Side-chain swaps in a nanobody against flavin reductase

The target is flavin reductase from Flavobacteriales: MEQQDFRSICGQFATGITIITTTHNGKPYGFTANSFASVSLEPAIVLFCLKTASETNAVFQASKTFAVNILSEKQEAVSNAFASSKNSQEKRFEQVELLSSSAPVIKGGLGYLMGDIINYKVVGDHIVYFGKVMDGKRFEGNPLLYAKGGYQRLG

The starting nanobody, numbered sequentially like the target: QVQLVESGGALVQPGGSLRLSCAASGFTVSTSNMSWYRQAPGKEREWVAAITSSGGSTSYEDSVKGRFTISRDDARNTVYLQMNSLKPEDTAVYYCARLVLFGSGPYLYWGQGTQVTVSS

Structure prediction before any mutation:
Amino acid sequence: MEQQDFRSICGQFATGITIITTTHNGKPYGFTANSFASVSLEPAIVLFCLKTASETNAVFQASKTFAVNILSEKQEAVSNAFASSKNSQEKRFEQVELLSSSAPVIKGGLGYLMGDIINYKVVGDHIVYFGKVMDGKRFEGNPLLYAKGGYQRLG
Amino acid sequence: QVQLVESGGALVQPGGSLRLSCAASGFTVSTSNMSWYRQAPGKEREWVAAITSSGGSTSYEDSVKGRFTISRDDARNTVYLQMNSLKPEDTAVYYCARLVLFGSGPYLYWGQGTQVTVSS
């Protein structure tokens, strides 16, 4: 199967958009992901994936912490900023206001989850991280959706 | 099927202008991040300009700022690159690209490209 066909088929499965964040040596790091999933209710576990080629893997593996920031429909620009390899971490975080520097947690989303990375595994060209959720909060709003290779809105 | 078809490349004298078109099918340009890249002989493919899905925010590589303008026509599902004040250094194959999120990062979907040659 051609990679383009595989991505096209997977793109029929609508997802939200997240920014996965951590703090390491007092500095914030983050990336855009649509590979987020809830895994377990008890204990509360989520997963997210990052390209193996990303230098940010070393950061997450050293910090061993995470936050998942679930984006609202108003945050398409945030999604683009954290997805671009041309943006330094400094430029990415200039696009946002933080609710908390500890995770960090990005203001304006539908909610966040935070906790500790308990395991990870290299699977093909991504690393799958498993995070045990320790805290979180829900906010009001409509989600930023991603399907068919583009951003979507609730009808 | 998803397709990107570039057109408008030509031989032009220095100081001239060209408008490149990228006709998209199989997806909606207005909900996608679109860009132009170029590749000169013996060089790596380099980013030229981008237009975001929402709001139509544009950005440009420094060497083309003020000379090139990216735009889109949502009704025709087409992206344009207006190139003014062309220089020999702009000689390249120009590619339309769509950025698609998969997992944690963008993947680029390319058209076949269109040749621009700036020569006296």

All structures and binding outcomes here are computed predictions, not measurements.

What does L101→I + S104→D do? In the binder's CDR3 loop, L101 touches target T32, N34 and Y146, while S104 meets target F31, L50 and K51.

Result: Predicted affinity is higher, making this the running best. I101 contacts target I17, Y146 and Y151. D104 adds a salt bridge to target K51 and a hydrogen bond to H126, though either swap could explain the gain.

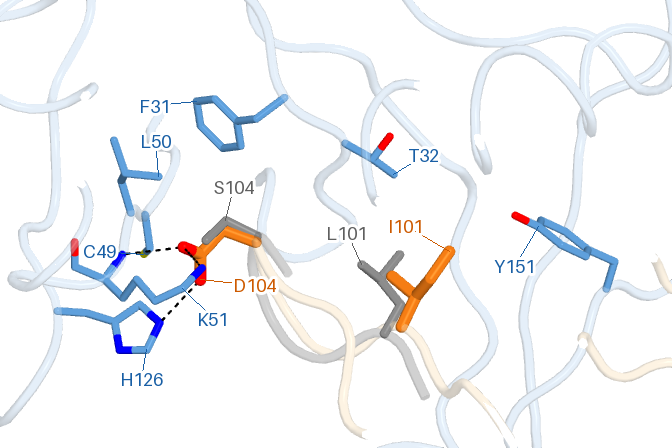
L101→I + S104→D near target K51, H126 and Y151, with old side chains gray, new ones orange and target residues blue. These views use one predicted model apiece and draw its polar contacts as dashes; the description keeps to bonds found in a majority of the models.

What about I101→L + L108→D? I101 rests against target I17, Y146 and Y151; L108, also in CDR3, has no consistent partner.

Result: Binding is much less likely, by the model, which cannot place the nanobody reliably. No contacts are available to explain why.

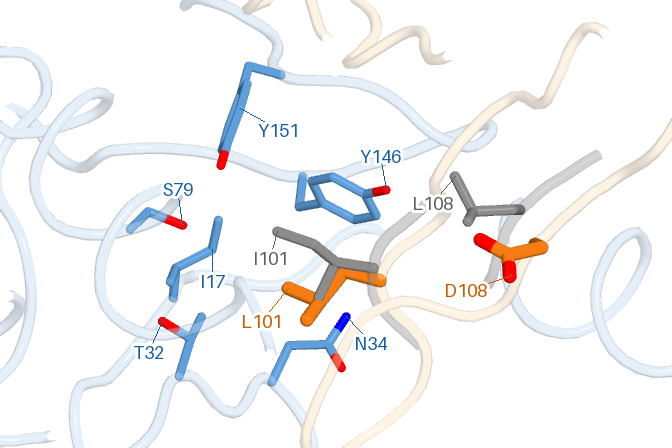
I101→L + L108→D, with target I17, Y146 and Y151.

How does G103→M fare? This CDR3 glycine hydrogen-bonds to target N34 through its backbone.

Result: The design is predicted to bind more tightly and becomes the running best. Methionine keeps those bonds and reaches target S35, C49 and H126, probably filling space that glycine leaves empty.

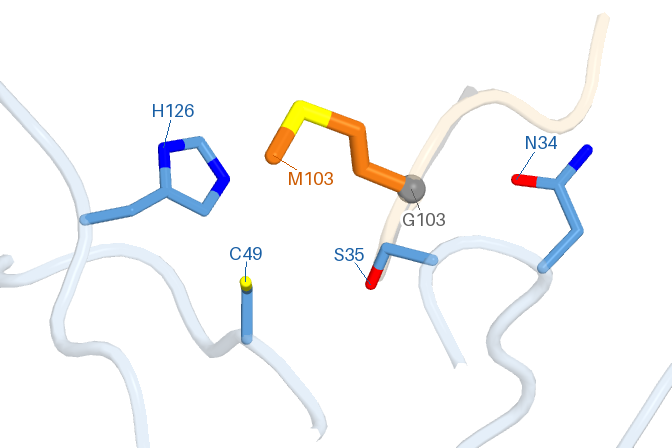
G103→M among target N34, S35, C49 and H126.

Does S54→F matter? In CDR2, S54 makes a backbone hydrogen bond to target E76.

Result: Predicted affinity is about the same, so serine stays. The ring lies against target Y151, Q152 and R153, but the extra contact brings no clear benefit.

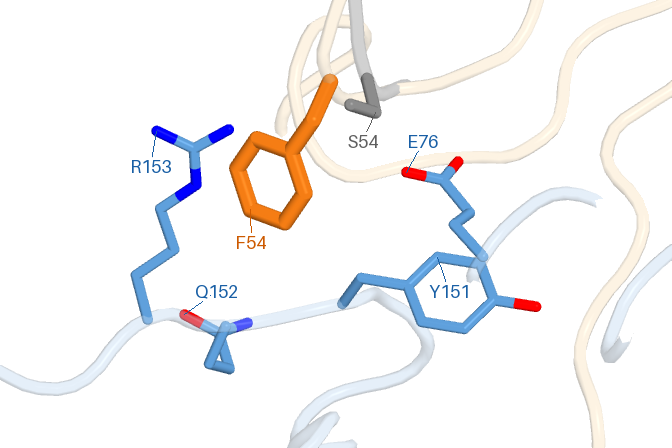
S54→F beside target E76, Y151, Q152 and R153.

What happens with D104→S? The binder's aspartate pairs with target K51 and hydrogen-bonds to H126.

Result: The reversal is predicted to be harmful and is dropped. Serine retains the bond to H126 but loses the salt bridge, suggesting that negative charge helps here.

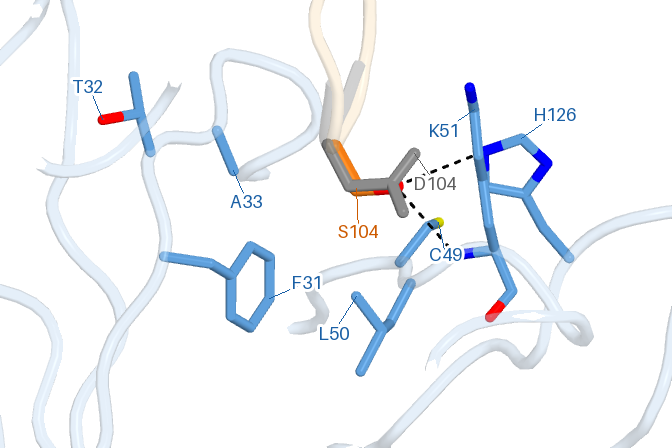
D104→S near target F31, K51 and H126.

And I101→L alone? I101 now touches target T32, A83, Y146 and Y151.

Result: The swap is predicted to be harmless, though isoleucine stays. Leucine trades target A83 and Y151 for I17 and keeps its backbone bond to Y146. This tolerance points to L108→D as the likely problem in the earlier pair.

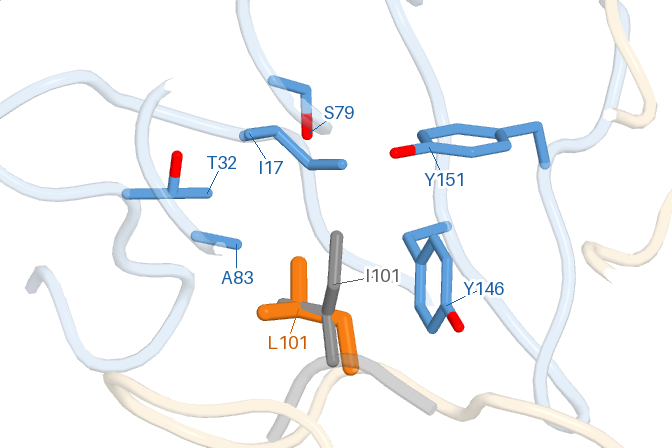
I101→L among target I17, A83, Y146 and Y151.

What comes of N33→L + M103→Y? N33, in CDR1, hydrogen-bonds to target N80, and M103 sits against target S35, C49 and H126.

Result: Predicted affinity is far lower, and neither swap is kept. L33 touches N80 without the bond, Y103 keeps methionine's partners, and binder D104 loses its salt bridge. The rigid ring may disturb its neighbor, but the two swaps cannot be separated.

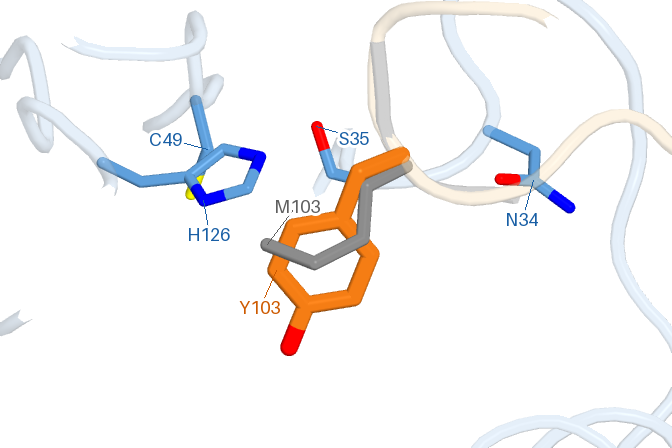
M103→Y beside target S35, C49 and H126.

How about N33→E + F102→W? N33 bonds to target N80, while F102 in CDR3 nestles against target F6, R7 and C10.

Result: This design is predicted to bind more weakly and is set aside. E33 only grazes N80, and W102 loses C10. Either loss could matter.

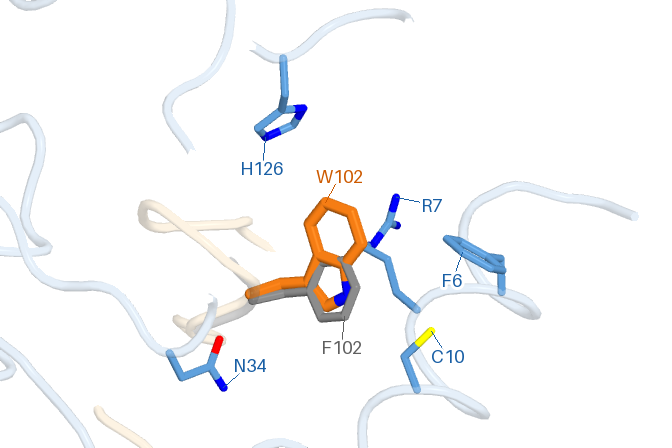
F102→W near target F6, R7 and C10.

What does L99→F + F102→Y change? L99 in CDR3 just brushes target Y146 and G149; F102 contacts target F6, R7 and C10.

Result: Predicted affinity hardly moves, and the running best stands. F99 gains target A83 while Y102 loses C10, so the swaps may offset each other or both be neutral.

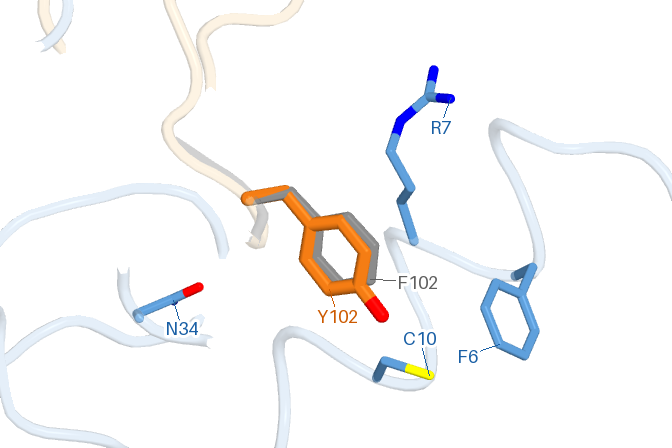
F102→Y near target F6, R7 and C10.

What follows from P106→G? This CDR3 proline leans on target A83.

Result: The swap is predicted to be helpful and joins the running best. Glycine forms a backbone-to-backbone hydrogen bond with A83, and binder N33 and L99 settle against target N80. Glycine offers flexibility and an amide hydrogen that proline lacks, which plausibly improves the fit.

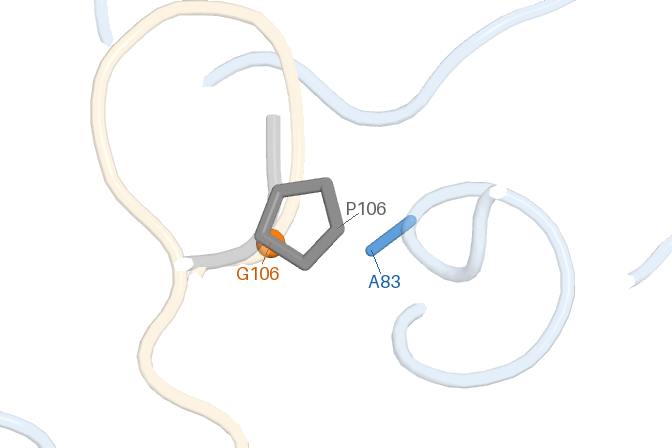
P106→G beside target A83.

How does I101→L + D104→S play out now? I101 touches target I17, T32, A83, Y146 and Y151, and D104 pairs with target K51.

Result: Predicted affinity is lower, so both are discarded. L101 loses A83 and S104 loses the salt bridge. The earlier single swaps implicate serine.

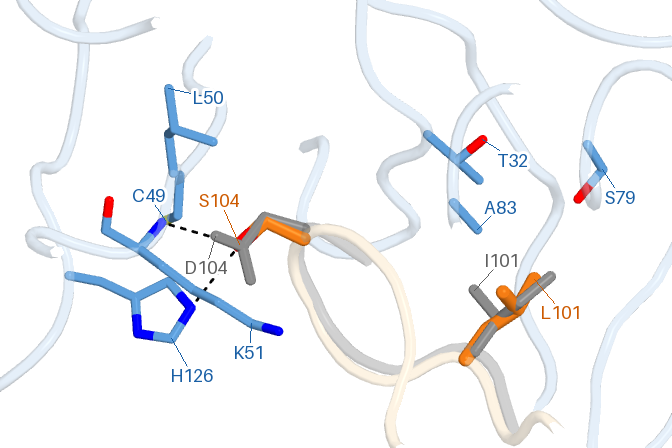
I101→L + D104→S with target K51, A83 and H126.

What about I101→L + F102→W? I101 has those same partners, and F102 lies on target F6, R7 and C10.

Result: By the model, this design is less likely to bind, and it is dropped. L101 loses target A83 and Y151, and W102 again misses C10. Since leucine alone was tolerated, the bulkier ring is the likelier cause.

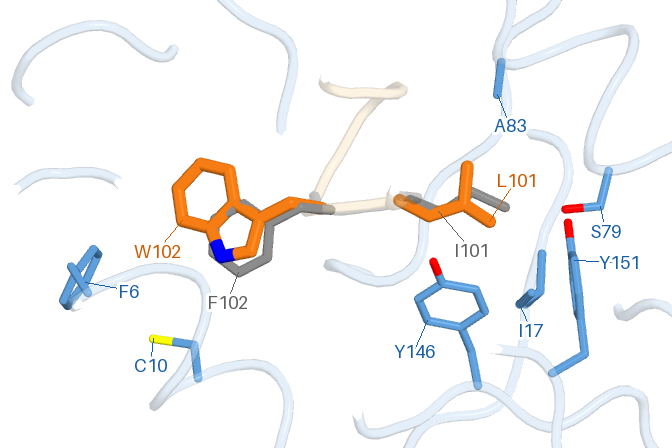
I101→L + F102→W with target F6, C10, A83 and Y151.

Where does S53→A + Y107→D lead? S53 in CDR2 bonds to target E76 and touches Y151; Y107 in CDR3 rests on target R7.

Result: Predicted affinity is higher, and both enter the running best. A53 keeps the backbone bond to E76 but gives up the side-chain one. D107 forms a salt bridge with R7, a plausible source of the gain, although neither swap is tested alone.

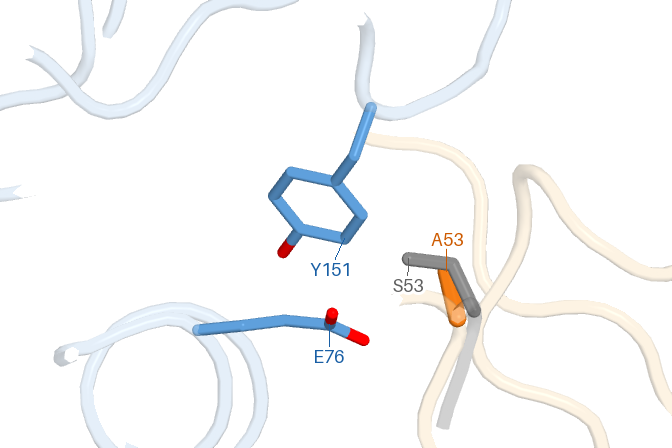
S53→A beside target E76 and Y151.

What does N33→M + D104→N do? N33 bonds to target N80, and D104 to target K51 and H126.

Result: Predicted binding is essentially unchanged, and neither is adopted. M33 touches N80 without a hydrogen bond. N104 still bonds to H126 and the K51 backbone, while binder D107 takes over the salt bridge, perhaps compensating for the lost charge.

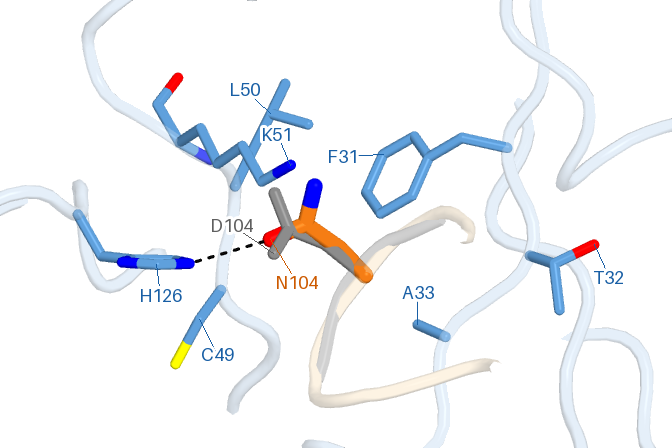
D104→N near target F31, K51 and H126.

How does G106→L turn out? The binder's glycine bonds to the backbone of target A83.

Result: The design is predicted to bind far more weakly, so glycine stays. Leucine touches target A83 and S84, but the bond disappears, as does the packing of binder N33 and L99 against target N80. Its bulk probably pushes the loop out of position.

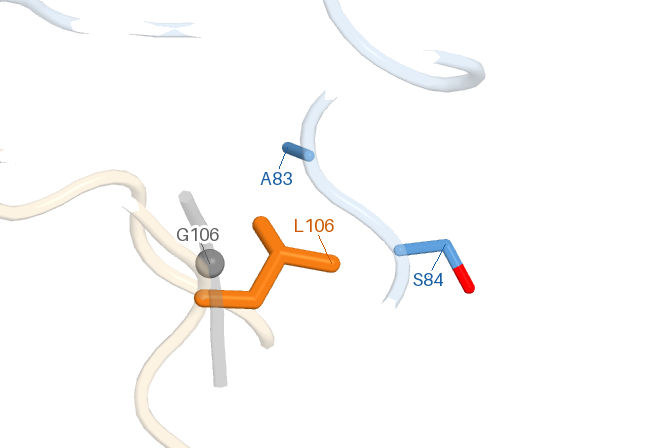
G106→L beside target A83 and S84.

What happens with N33→Y + S54→F? N33 hydrogen-bonds to target N80, and S54 to target E76 and R153.

Result: The pair is predicted to be helpful and is carried forward. Y33 rests on N80, while F54 keeps the E76 backbone bond and covers target L144, Y151, Q152 and R153. S54→F was neutral earlier, so the gain may reflect tyrosine, the combination or the intervening changes.

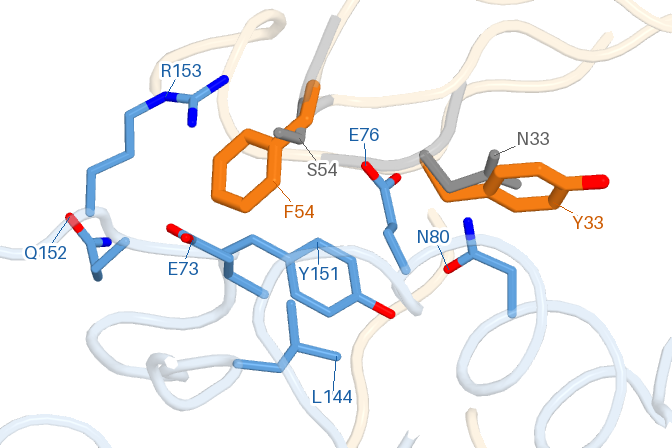
N33→Y + S54→F with target E76, N80, L144 and Y151.

What about F102→N? The binder's ring contacts F6, R7 and C10 on a target helix.

Result: Predicted affinity is much lower, and phenylalanine stays. Asparagine reaches only R7, and is probably too small and polar to cover this largely nonpolar patch.

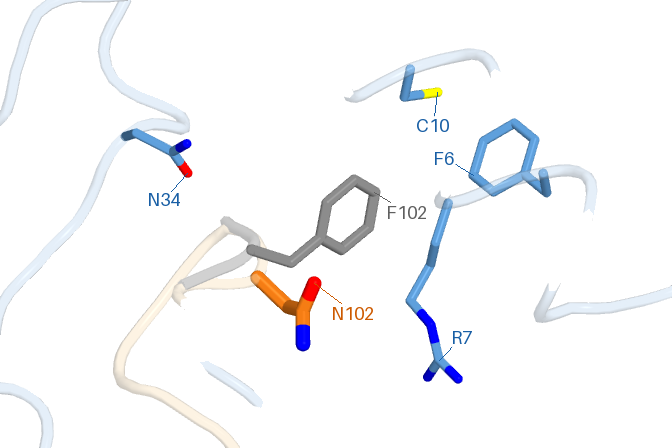
F102→N near target F6, R7 and C10.

And D104→I? D104 touches target F31 and L50 and makes polar bonds to K51 and H126.

Result: The swap is predicted to be very harmful and is rejected. Isoleucine keeps the packing but none of the polar bonds. Binder D107 again picks up target K51, so the contrast with asparagine suggests that hydrogen bonding is the main need here.

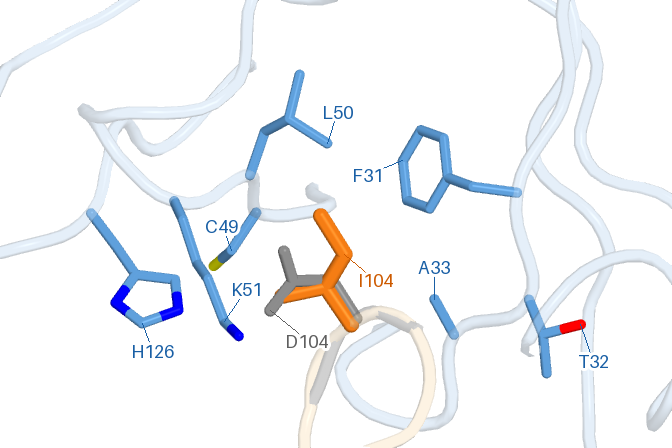
D104→I among target F31, L50, K51 and H126.

The best design overall carries N33→Y + S53→A + S54→F + L101→I + G103→M + S104→D + P106→G + Y107→D. It has a confidently modelled interface and is predicted to bind far more tightly than the start: QVQLVESGGALVQPGGSLRLSCAASGFTVSTSYMSWYRQAPGKEREWVAAITAFGGSTSYEDSVKGRFTISRDDARNTVYLQMNSLKPEDTAVYYCARLVIFMDGGDLYWGQGTQVTVSS

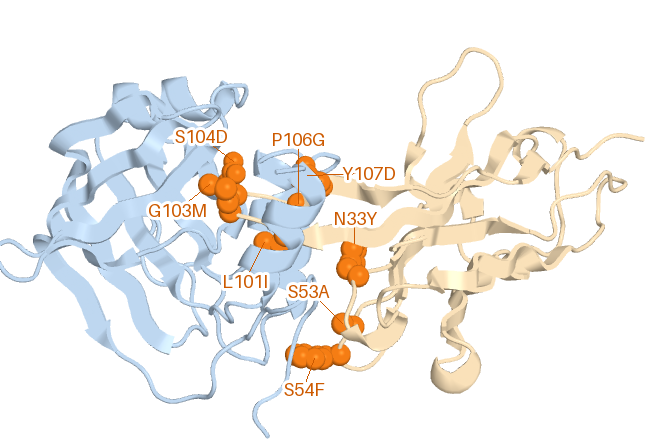
The final complex, with the target pale blue, the binder pale orange and changed side chains as orange spheres.

Against this target, the predictions favor an interface carried by CDR3. Binder position 101 suits isoleucine or leucine against target Y146, and 102 suits phenylalanine, or possibly tyrosine, against the helix bearing target R7. A flexible methionine at 103 fits beside target C49 and H126. Position 104 favors a hydrogen-bonding side chain, with aspartate also pairing with target K51, while glycine at 106 allows a backbone bond to target A83. Aspartate at 107, alanine at 53 and aromatic rings at 33 and 54 are favored too, though their gains appear only in paired swaps.

The predictions argue against a small polar residue at binder position 102, serine or especially isoleucine at 104, and a bulky residue at 106. With less certainty, because each came with another swap, they also disfavor tryptophan at 102, tyrosine at 103 and aspartate at 108.